# Nanobody substitutions against a STAS domain-containing protein from Nocardioides

Target sequence: MHFHQFTAVQHGDAVTLGGVIDELSLHELRTVLEHKVGKGALVVDLSHVEYLASIGVNELVAALRRAPSDSPVTLRAVRGSIAQVVMEMNGLPHATELTLPVEERSREVEAH

Starting nanobody (VHH), numbered sequentially like the target: EVQLVESGGGLVQAGGSLRLSCVASGISSNLYAMAWYRQPPGNERDWVATILGDKTAYADSVKGRFTVSRDNAKNTLYLQMNSLEPEDTATYYCWDYMQYIWGQGTLVTVSS

Folding the sequences together gives this model.
């Protein structure tokens, strides 16, 4: 497997996650979510995540449950991406995008 | 070197059936996380179905008509397509989430 390292890129009210979410990256994921959850509405985009382990799903569930009603967390992924499918199979609420941003998909495939 | 090769496409009447095959050549993964996509003429590639371990997921437009399956002994992914409609006309591709590779595609034409 040729997976990329975990990344979290912040864009205003959004965080774009990429690479591998598993036990090795869980601390980084938790740190990002702890700094962002509860500080305004947050979109977490998982379209570029290459692997999402069950412990990562659990962390995302915890973030959804911790979010105050006035600062909700929305999980988002493009339809058919591995993260979208994993979230769907686990019953995790999320918004499904119909198309990938071509630039982001191409950069992910090419970049490494 | 790992390659994915689709086959089984062709011309079929509406209401008919086809089974597509995707054979992984070379030393590859166990086909644990695989998908079928399709690209209708002049359109973007659309997600069709995913198999992830023992679980499957389908696009709404094919649910109940298409079945994805895997035979690890033959290193082959299948897509059984029943009750075909003209809007199913497309080039069908298999995708390996773990190896990050596409097949070359097989054309399915459904005539009315």

All structures and changes in binding described here were predicted computationally, and none was measured experimentally.

## T50->I/L52->W/K55->R

This CDR2 candidate ranked far worse than the starting nanobody, the initial reference. Binder T50, L52 and K55 had rested against a target helix, at V85, I82/M89 and M89, respectively. No reliable pose emerged afterwards. Tryptophan may have been too bulky for this surface, although the three effects could not be separated.

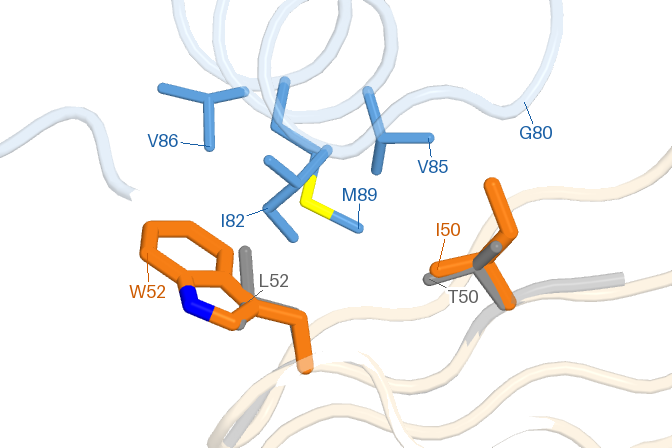
L52->W and T50->I overlaid on the reference pose near target I82, V85 and M89, with old side chains gray, new ones orange and target residues blue. Here and below, any dashes link polar atoms that lie close in one sampled model; only those that persist from model to model count as bonds in the text.

## L52->S/Y97->E

The modelled interface deteriorated sharply with this pair, leaving the binding mode unresolved. In the reference, CDR3 residue Y97 hydrogen-bonded to the target G80 backbone and lay against S81 and I82. Replacing both it and L52 with smaller polar residues probably uncovered hydrophobic target surface.

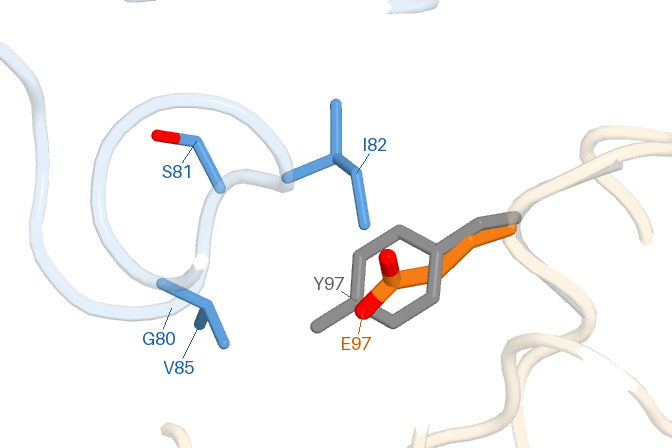
Y97->E overlaid on the reference pose beside target G80, S81 and I82.

## K55->N/A57->P

A much weaker binder was expected from these CDR2 substitutions, and the complex could not be modelled with confidence. Binder K55 had leaned on target M89, while A57 only grazed V85 and M89. Asparagine lacks lysine's long aliphatic stem, and proline may have distorted the backbone.

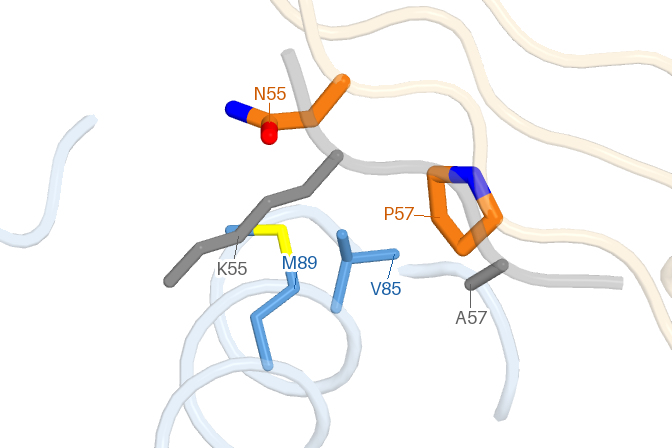
A57->P and K55->N near target V85 and M89.

## K55->R/A57->L

This candidate ranked better and became the reference. Binder R55 preserved the packing against target M89 and added a hydrogen bond to its backbone. L57 settled against target V85 and E88, on a helix that alanine had scarcely reached, and the pose shifted. Arginine's hydrogen-bond donors and leucine's larger nonpolar surface both plausibly helped, but neither was tested alone.

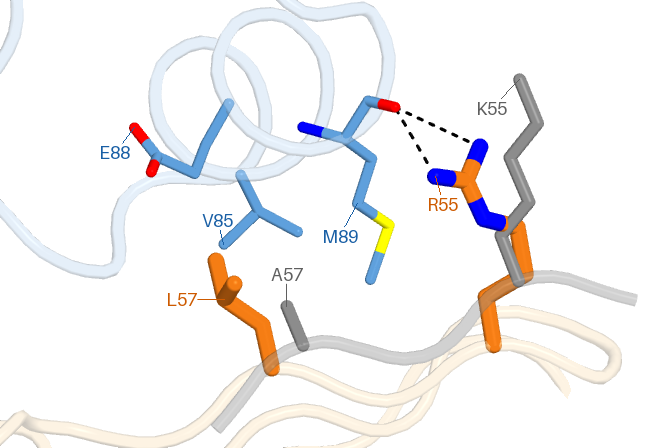
A57->L and K55->R beside target V85, E88 and M89.

## L57->P/Q99->H/Y100->I

These substitutions caused the modelled interface to deteriorate severely, with no dependable pose. In CDR3, Q99 had only brushed target M1, and Y100 had rested on target E50. Proline again featured at binder position 57, where it may have both strained the backbone and forfeited leucine's contact with the helix.

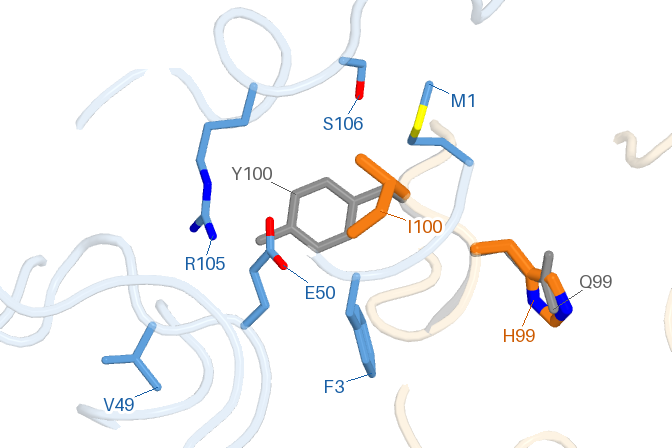
Y100->I and Q99->H overlaid on the reference pose near target M1, F3 and E50.

## R55->H/Y97->H/Y100->F

The candidate ranked far below the reference, and its placement was uncertain. Histidine is shorter than either residue it replaced and may have been unable to reach the target backbone at M89 or G80. Phenylalanine kept the ring that had met target E50 but lacked the hydroxyl.

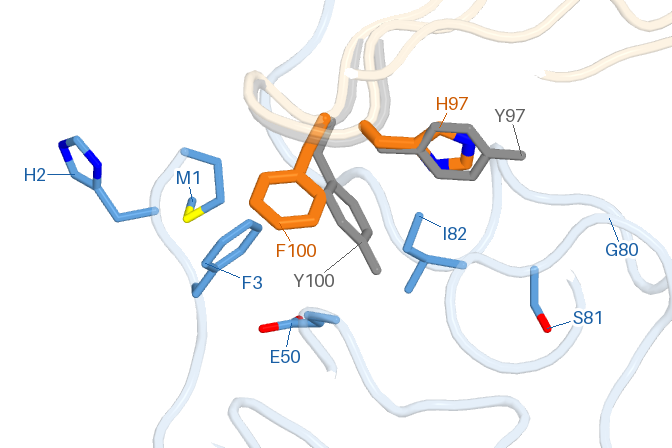
Y100->F and Y97->H overlaid on the reference pose near target E50, G80 and I82.

## L52->F/Y97->N

Much weaker binding was expected for this pair, which yielded no credible pose. Binder L52 had contacted target M89, and Y97 had engaged G80 and I82. Asparagine can form hydrogen bonds but offers neither tyrosine's reach nor its ring. Crowding by phenylalanine was also possible.

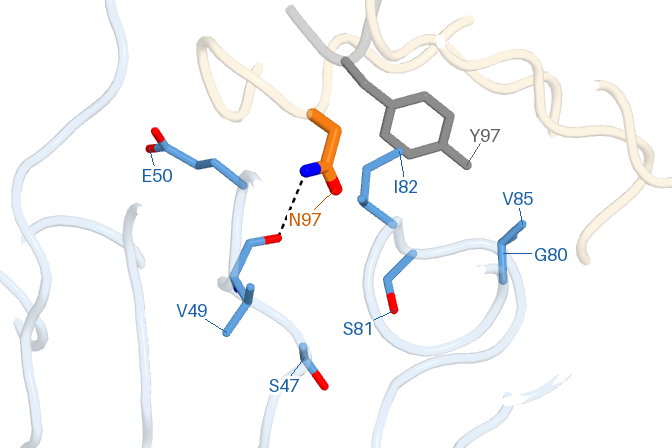
Y97->N near target G80, S81 and I82.

## R55->H/L57->I/Y100->R

The modelled interface deteriorated with this combination. Binder H55 still touched target M89 but lost the backbone hydrogen bond, while I57 maintained contact with V85 and E88. Binder R100 gained a salt bridge with target E50 and a hydrogen bond to the H2 backbone, yet also pressed against target R107. That like-charge approach, or the loss at position 55, may have outweighed the gains.

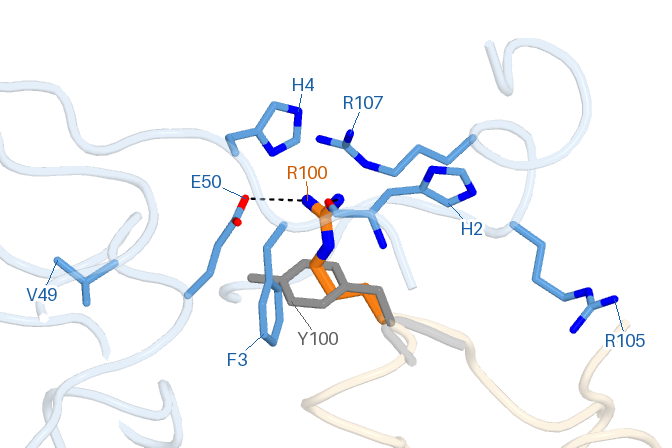
Y100->R among target H2, E50 and R107.

## L57->Y/A59->N

This CDR2 pair ranked much worse, and no pose could be trusted. Binder L57 had fitted against target V85 and E88, whereas A59 made only glancing contact with R79. Both replacements were larger and may have crowded the interface.

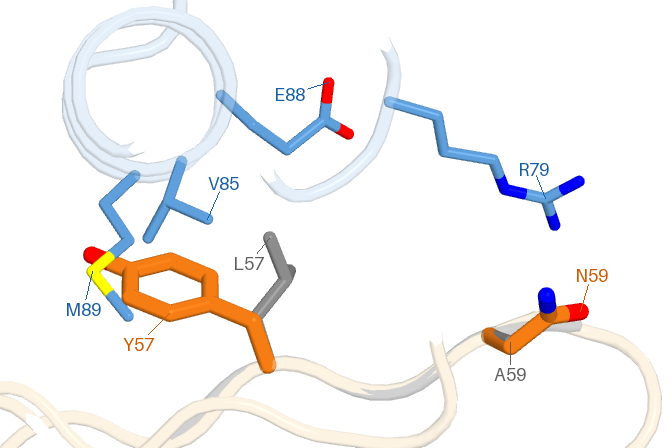
L57->Y and A59->N overlaid on the reference pose near target R79, V85 and E88.

## R55->Y/W95->H/Y97->I

The candidate was expected to be a far weaker binder and lacked a well-defined pose. It replaced the binder residues that bonded to the target backbone at M89 and G80, and isoleucine's side chain cannot hydrogen-bond. W95 in CDR3 had no persistent target contact, so any effect there was probably indirect.

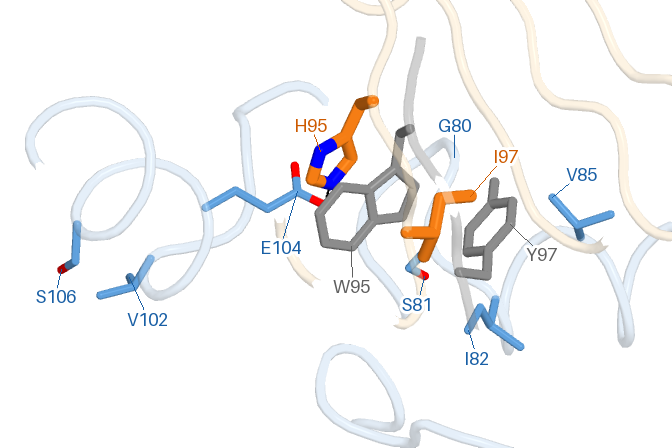
Y97->I and W95->H, shown with target G80, S81 and I82.

## S29->A/Y100->K

The modelled interface improved, and both substitutions entered the reference. Where tyrosine had simply rested on target E50, binder K100 formed a salt bridge with it and hydrogen-bonded to the target H2 backbone, as the pose shifted. Lysine thus made the polar contacts seen with arginine, without the close approach to target R107. This was the likelier source of the gain, since CDR1 position 29 made no lasting target contact before or after, although lysine was not tested alone.

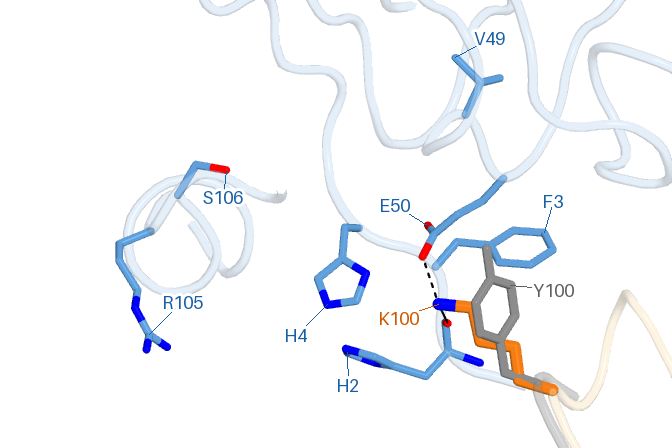
Y100->K beside target H2 and E50.

## T50->V/Y97->D

With this pair the candidate ranked far worse and could not be placed reliably. Valine resembles threonine in shape and might have preserved the contact with target V85. Aspartate seemed more disruptive, putting a short, charged side chain where binder Y97 had covered target I82 and bonded to G80.

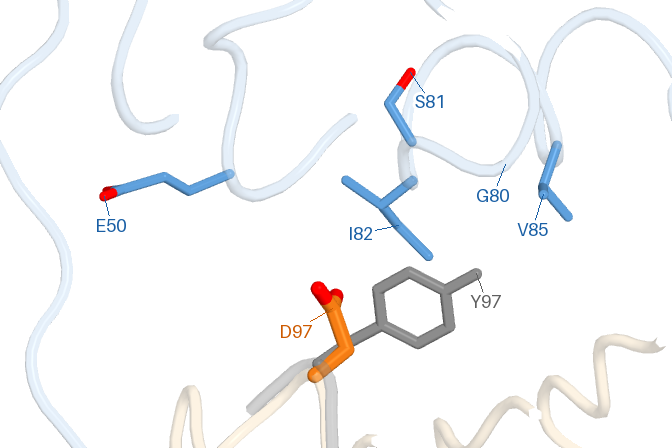
Y97->D overlaid on the reference pose near target G80, S81 and I82.

## R55->P/L57->E

A large deterioration of the modelled interface followed, and the pose became indeterminate. Proline could not supply arginine's hydrogen bond to target M89. Glutamate put a negative charge where leucine had met target V85 and E88, and may have been repelled by the latter.

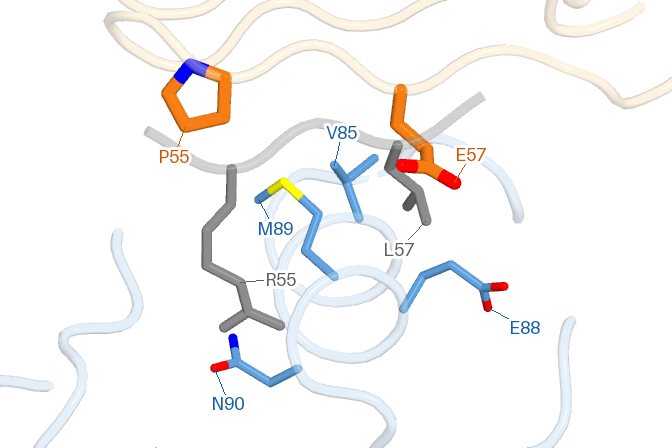
L57->E and R55->P near target V85, E88 and M89.

## R55->K/M98->F

This candidate ranked about level with the reference and was not adopted. Binder K55 stayed against target M89 but lacked the backbone hydrogen bond. In CDR3, M98 had contacted target M1 and F3, whereas F98 contacted F3 and Y51. Binder K100 also gained a hydrogen bond to target H4. The gains and losses may have cancelled.

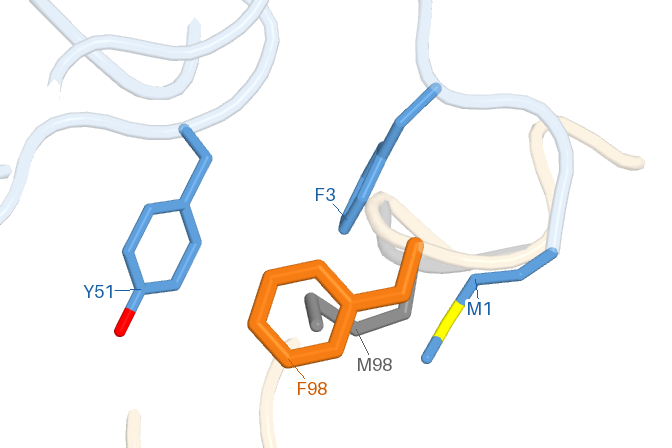
M98->F near target M1, F3 and Y51, with the reference overlaid on the new pose.

## S28->G/Y58->S/M98->Y

A stronger binder was expected from this combination, which became the reference. Binder Y98 kept methionine's contacts with target M1 and F3 and added Y51, while binder Y97 regained contact with target S81. An aromatic ring plausibly suited this largely aromatic patch. Positions 28 (CDR1) and 58 (CDR2) had no sustained target contact in either form, though indirect contributions could not be excluded.

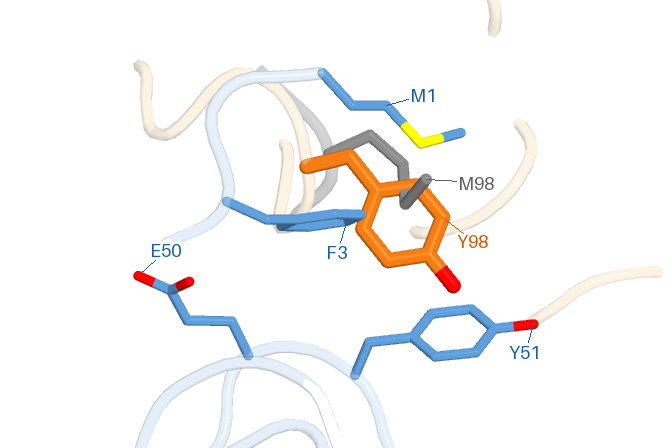
M98->Y beside target M1, F3 and Y51.

## Y97->R/Y98->L

The modelled interface deteriorated drastically, and no convincing pose remained. The two binder tyrosines had covered target G80 to I82 and the patch of M1, F3 and Y51. Flexible, charged arginine and smaller leucine probably could not reproduce their flat packing surfaces.

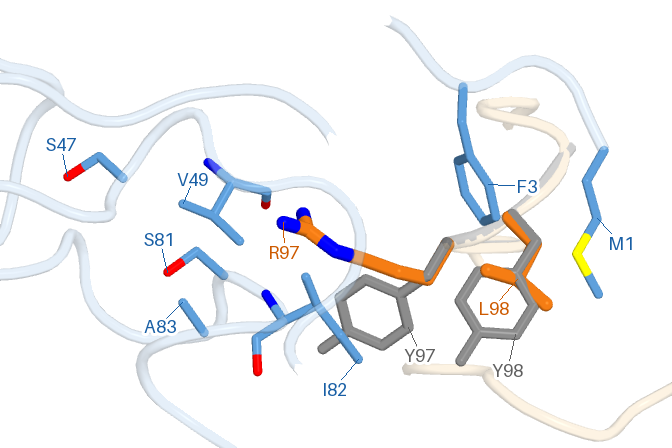
Y97->R and Y98->L overlaid on the reference pose near target M1, F3, S81 and I82.

## R55->Y/Y97->R

This candidate ranked far worse, with an unresolved pose. Binder Y98 was retained, but that did not offset replacing the residues bonded to target M89 and G80. Arginine and tyrosine were evidently not interchangeable here, perhaps because each backbone site required a particular reach and angle.

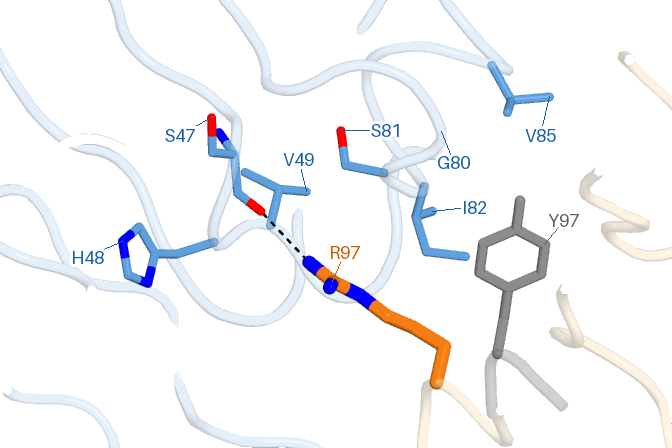
Y97->R near target G80, S81 and I82.

## R55->K/Y97->R/Y98->N

Far weaker binding was expected, and the nanobody had no assured position on the target. Lysine at binder position 55 had been compatible with docking earlier. Suspicion therefore fell on the loss of the CDR3 rings that had lain against target S81, I82, M1, F3 and Y51.

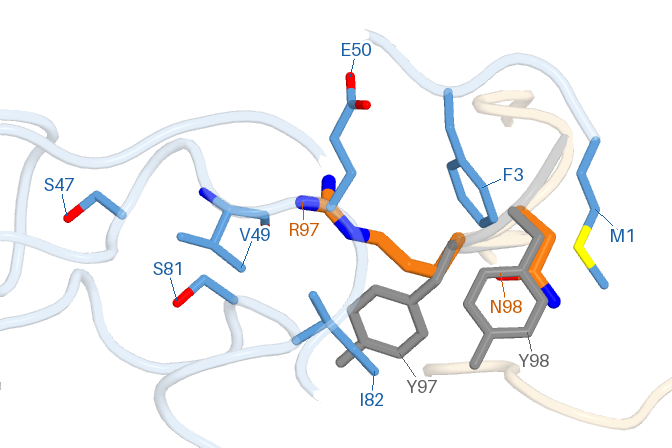
Y97->R and Y98->N overlaid on the reference pose near target M1, F3, S81 and I82.

## L57->I/Y97->V

The pair ranked much worse than the reference. Binder V97 still touched target I82 but lost S81 and the hydrogen bond to G80, while I57 contacted target E88 and M89 instead of V85 and E88.

The pose shifted, and framework residues Y37 and W47 lost their hydrogen bond and packing, respectively, at target G80. Binder L52 moved from target I82 to V85, and binder Y37 and R45 met target P101 and L100. These new contacts apparently did not compensate, suggesting that Y97 helped hold the surrounding interface in register.

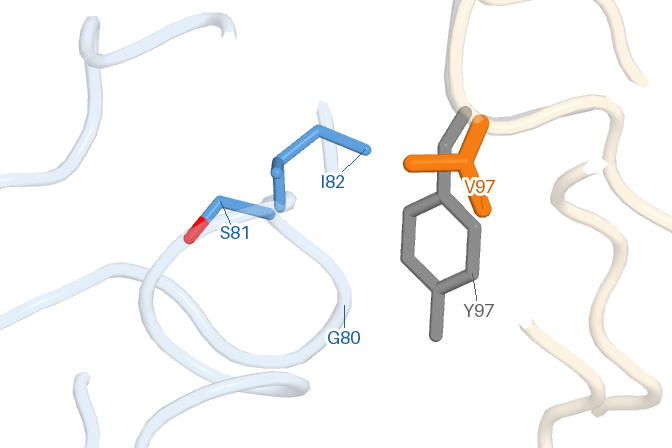
Y97->V near target G80, S81 and I82, with the reference overlaid on the new pose.

## Final design and target preferences

The best design carried S28->G/S29->A/K55->R/A57->L/Y58->S/M98->Y/Y100->K. It ranked far better than the starting nanobody, and its interface was predicted with confidence.

Final sequence: EVQLVESGGGLVQAGGSLRLSCVASGIGANLYAMAWYRQPPGNERDWVATILGDRTLSADSVKGRFTVSRDNAKNTLYLQMNSLEPEDTATYYCWDYYQKIWGQGTLVTVSS

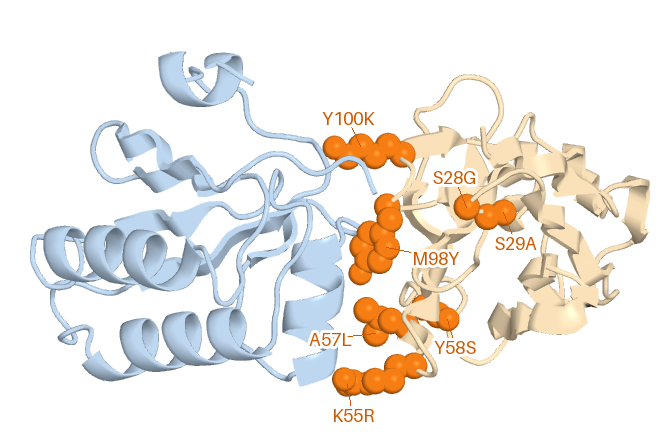
The final complex, with the target pale blue, the binder pale orange and side chains that differ from the start shown as orange spheres.

At the target loop around G80, the predictions favored tyrosine at binder position 97, bonding to the backbone and covering S81 and I82. Every candidate that replaced it ranked far worse, although each carried other substitutions. The framework supported this site: Y37 hydrogen-bonded to target G80, W47 lay against R79 and G80, and D46 formed a salt bridge with R79.

Along the target helix from I82 to M89, the predictions favored modestly sized, uncharged side chains (binder T50, L52 and L57), with R55 reaching the M89 backbone. Near the target's N-terminus, they favored tyrosine at binder position 98 against M1, F3 and Y51, and lysine at position 100 to pair with E50 and the H2 backbone.

On the evidence of combined substitutions, they disfavored replacing Y97, proline at binder position 55 or 57, aromatic bulk at 52 or 57, an acidic residue facing target E88, and a positive charge reaching target R107.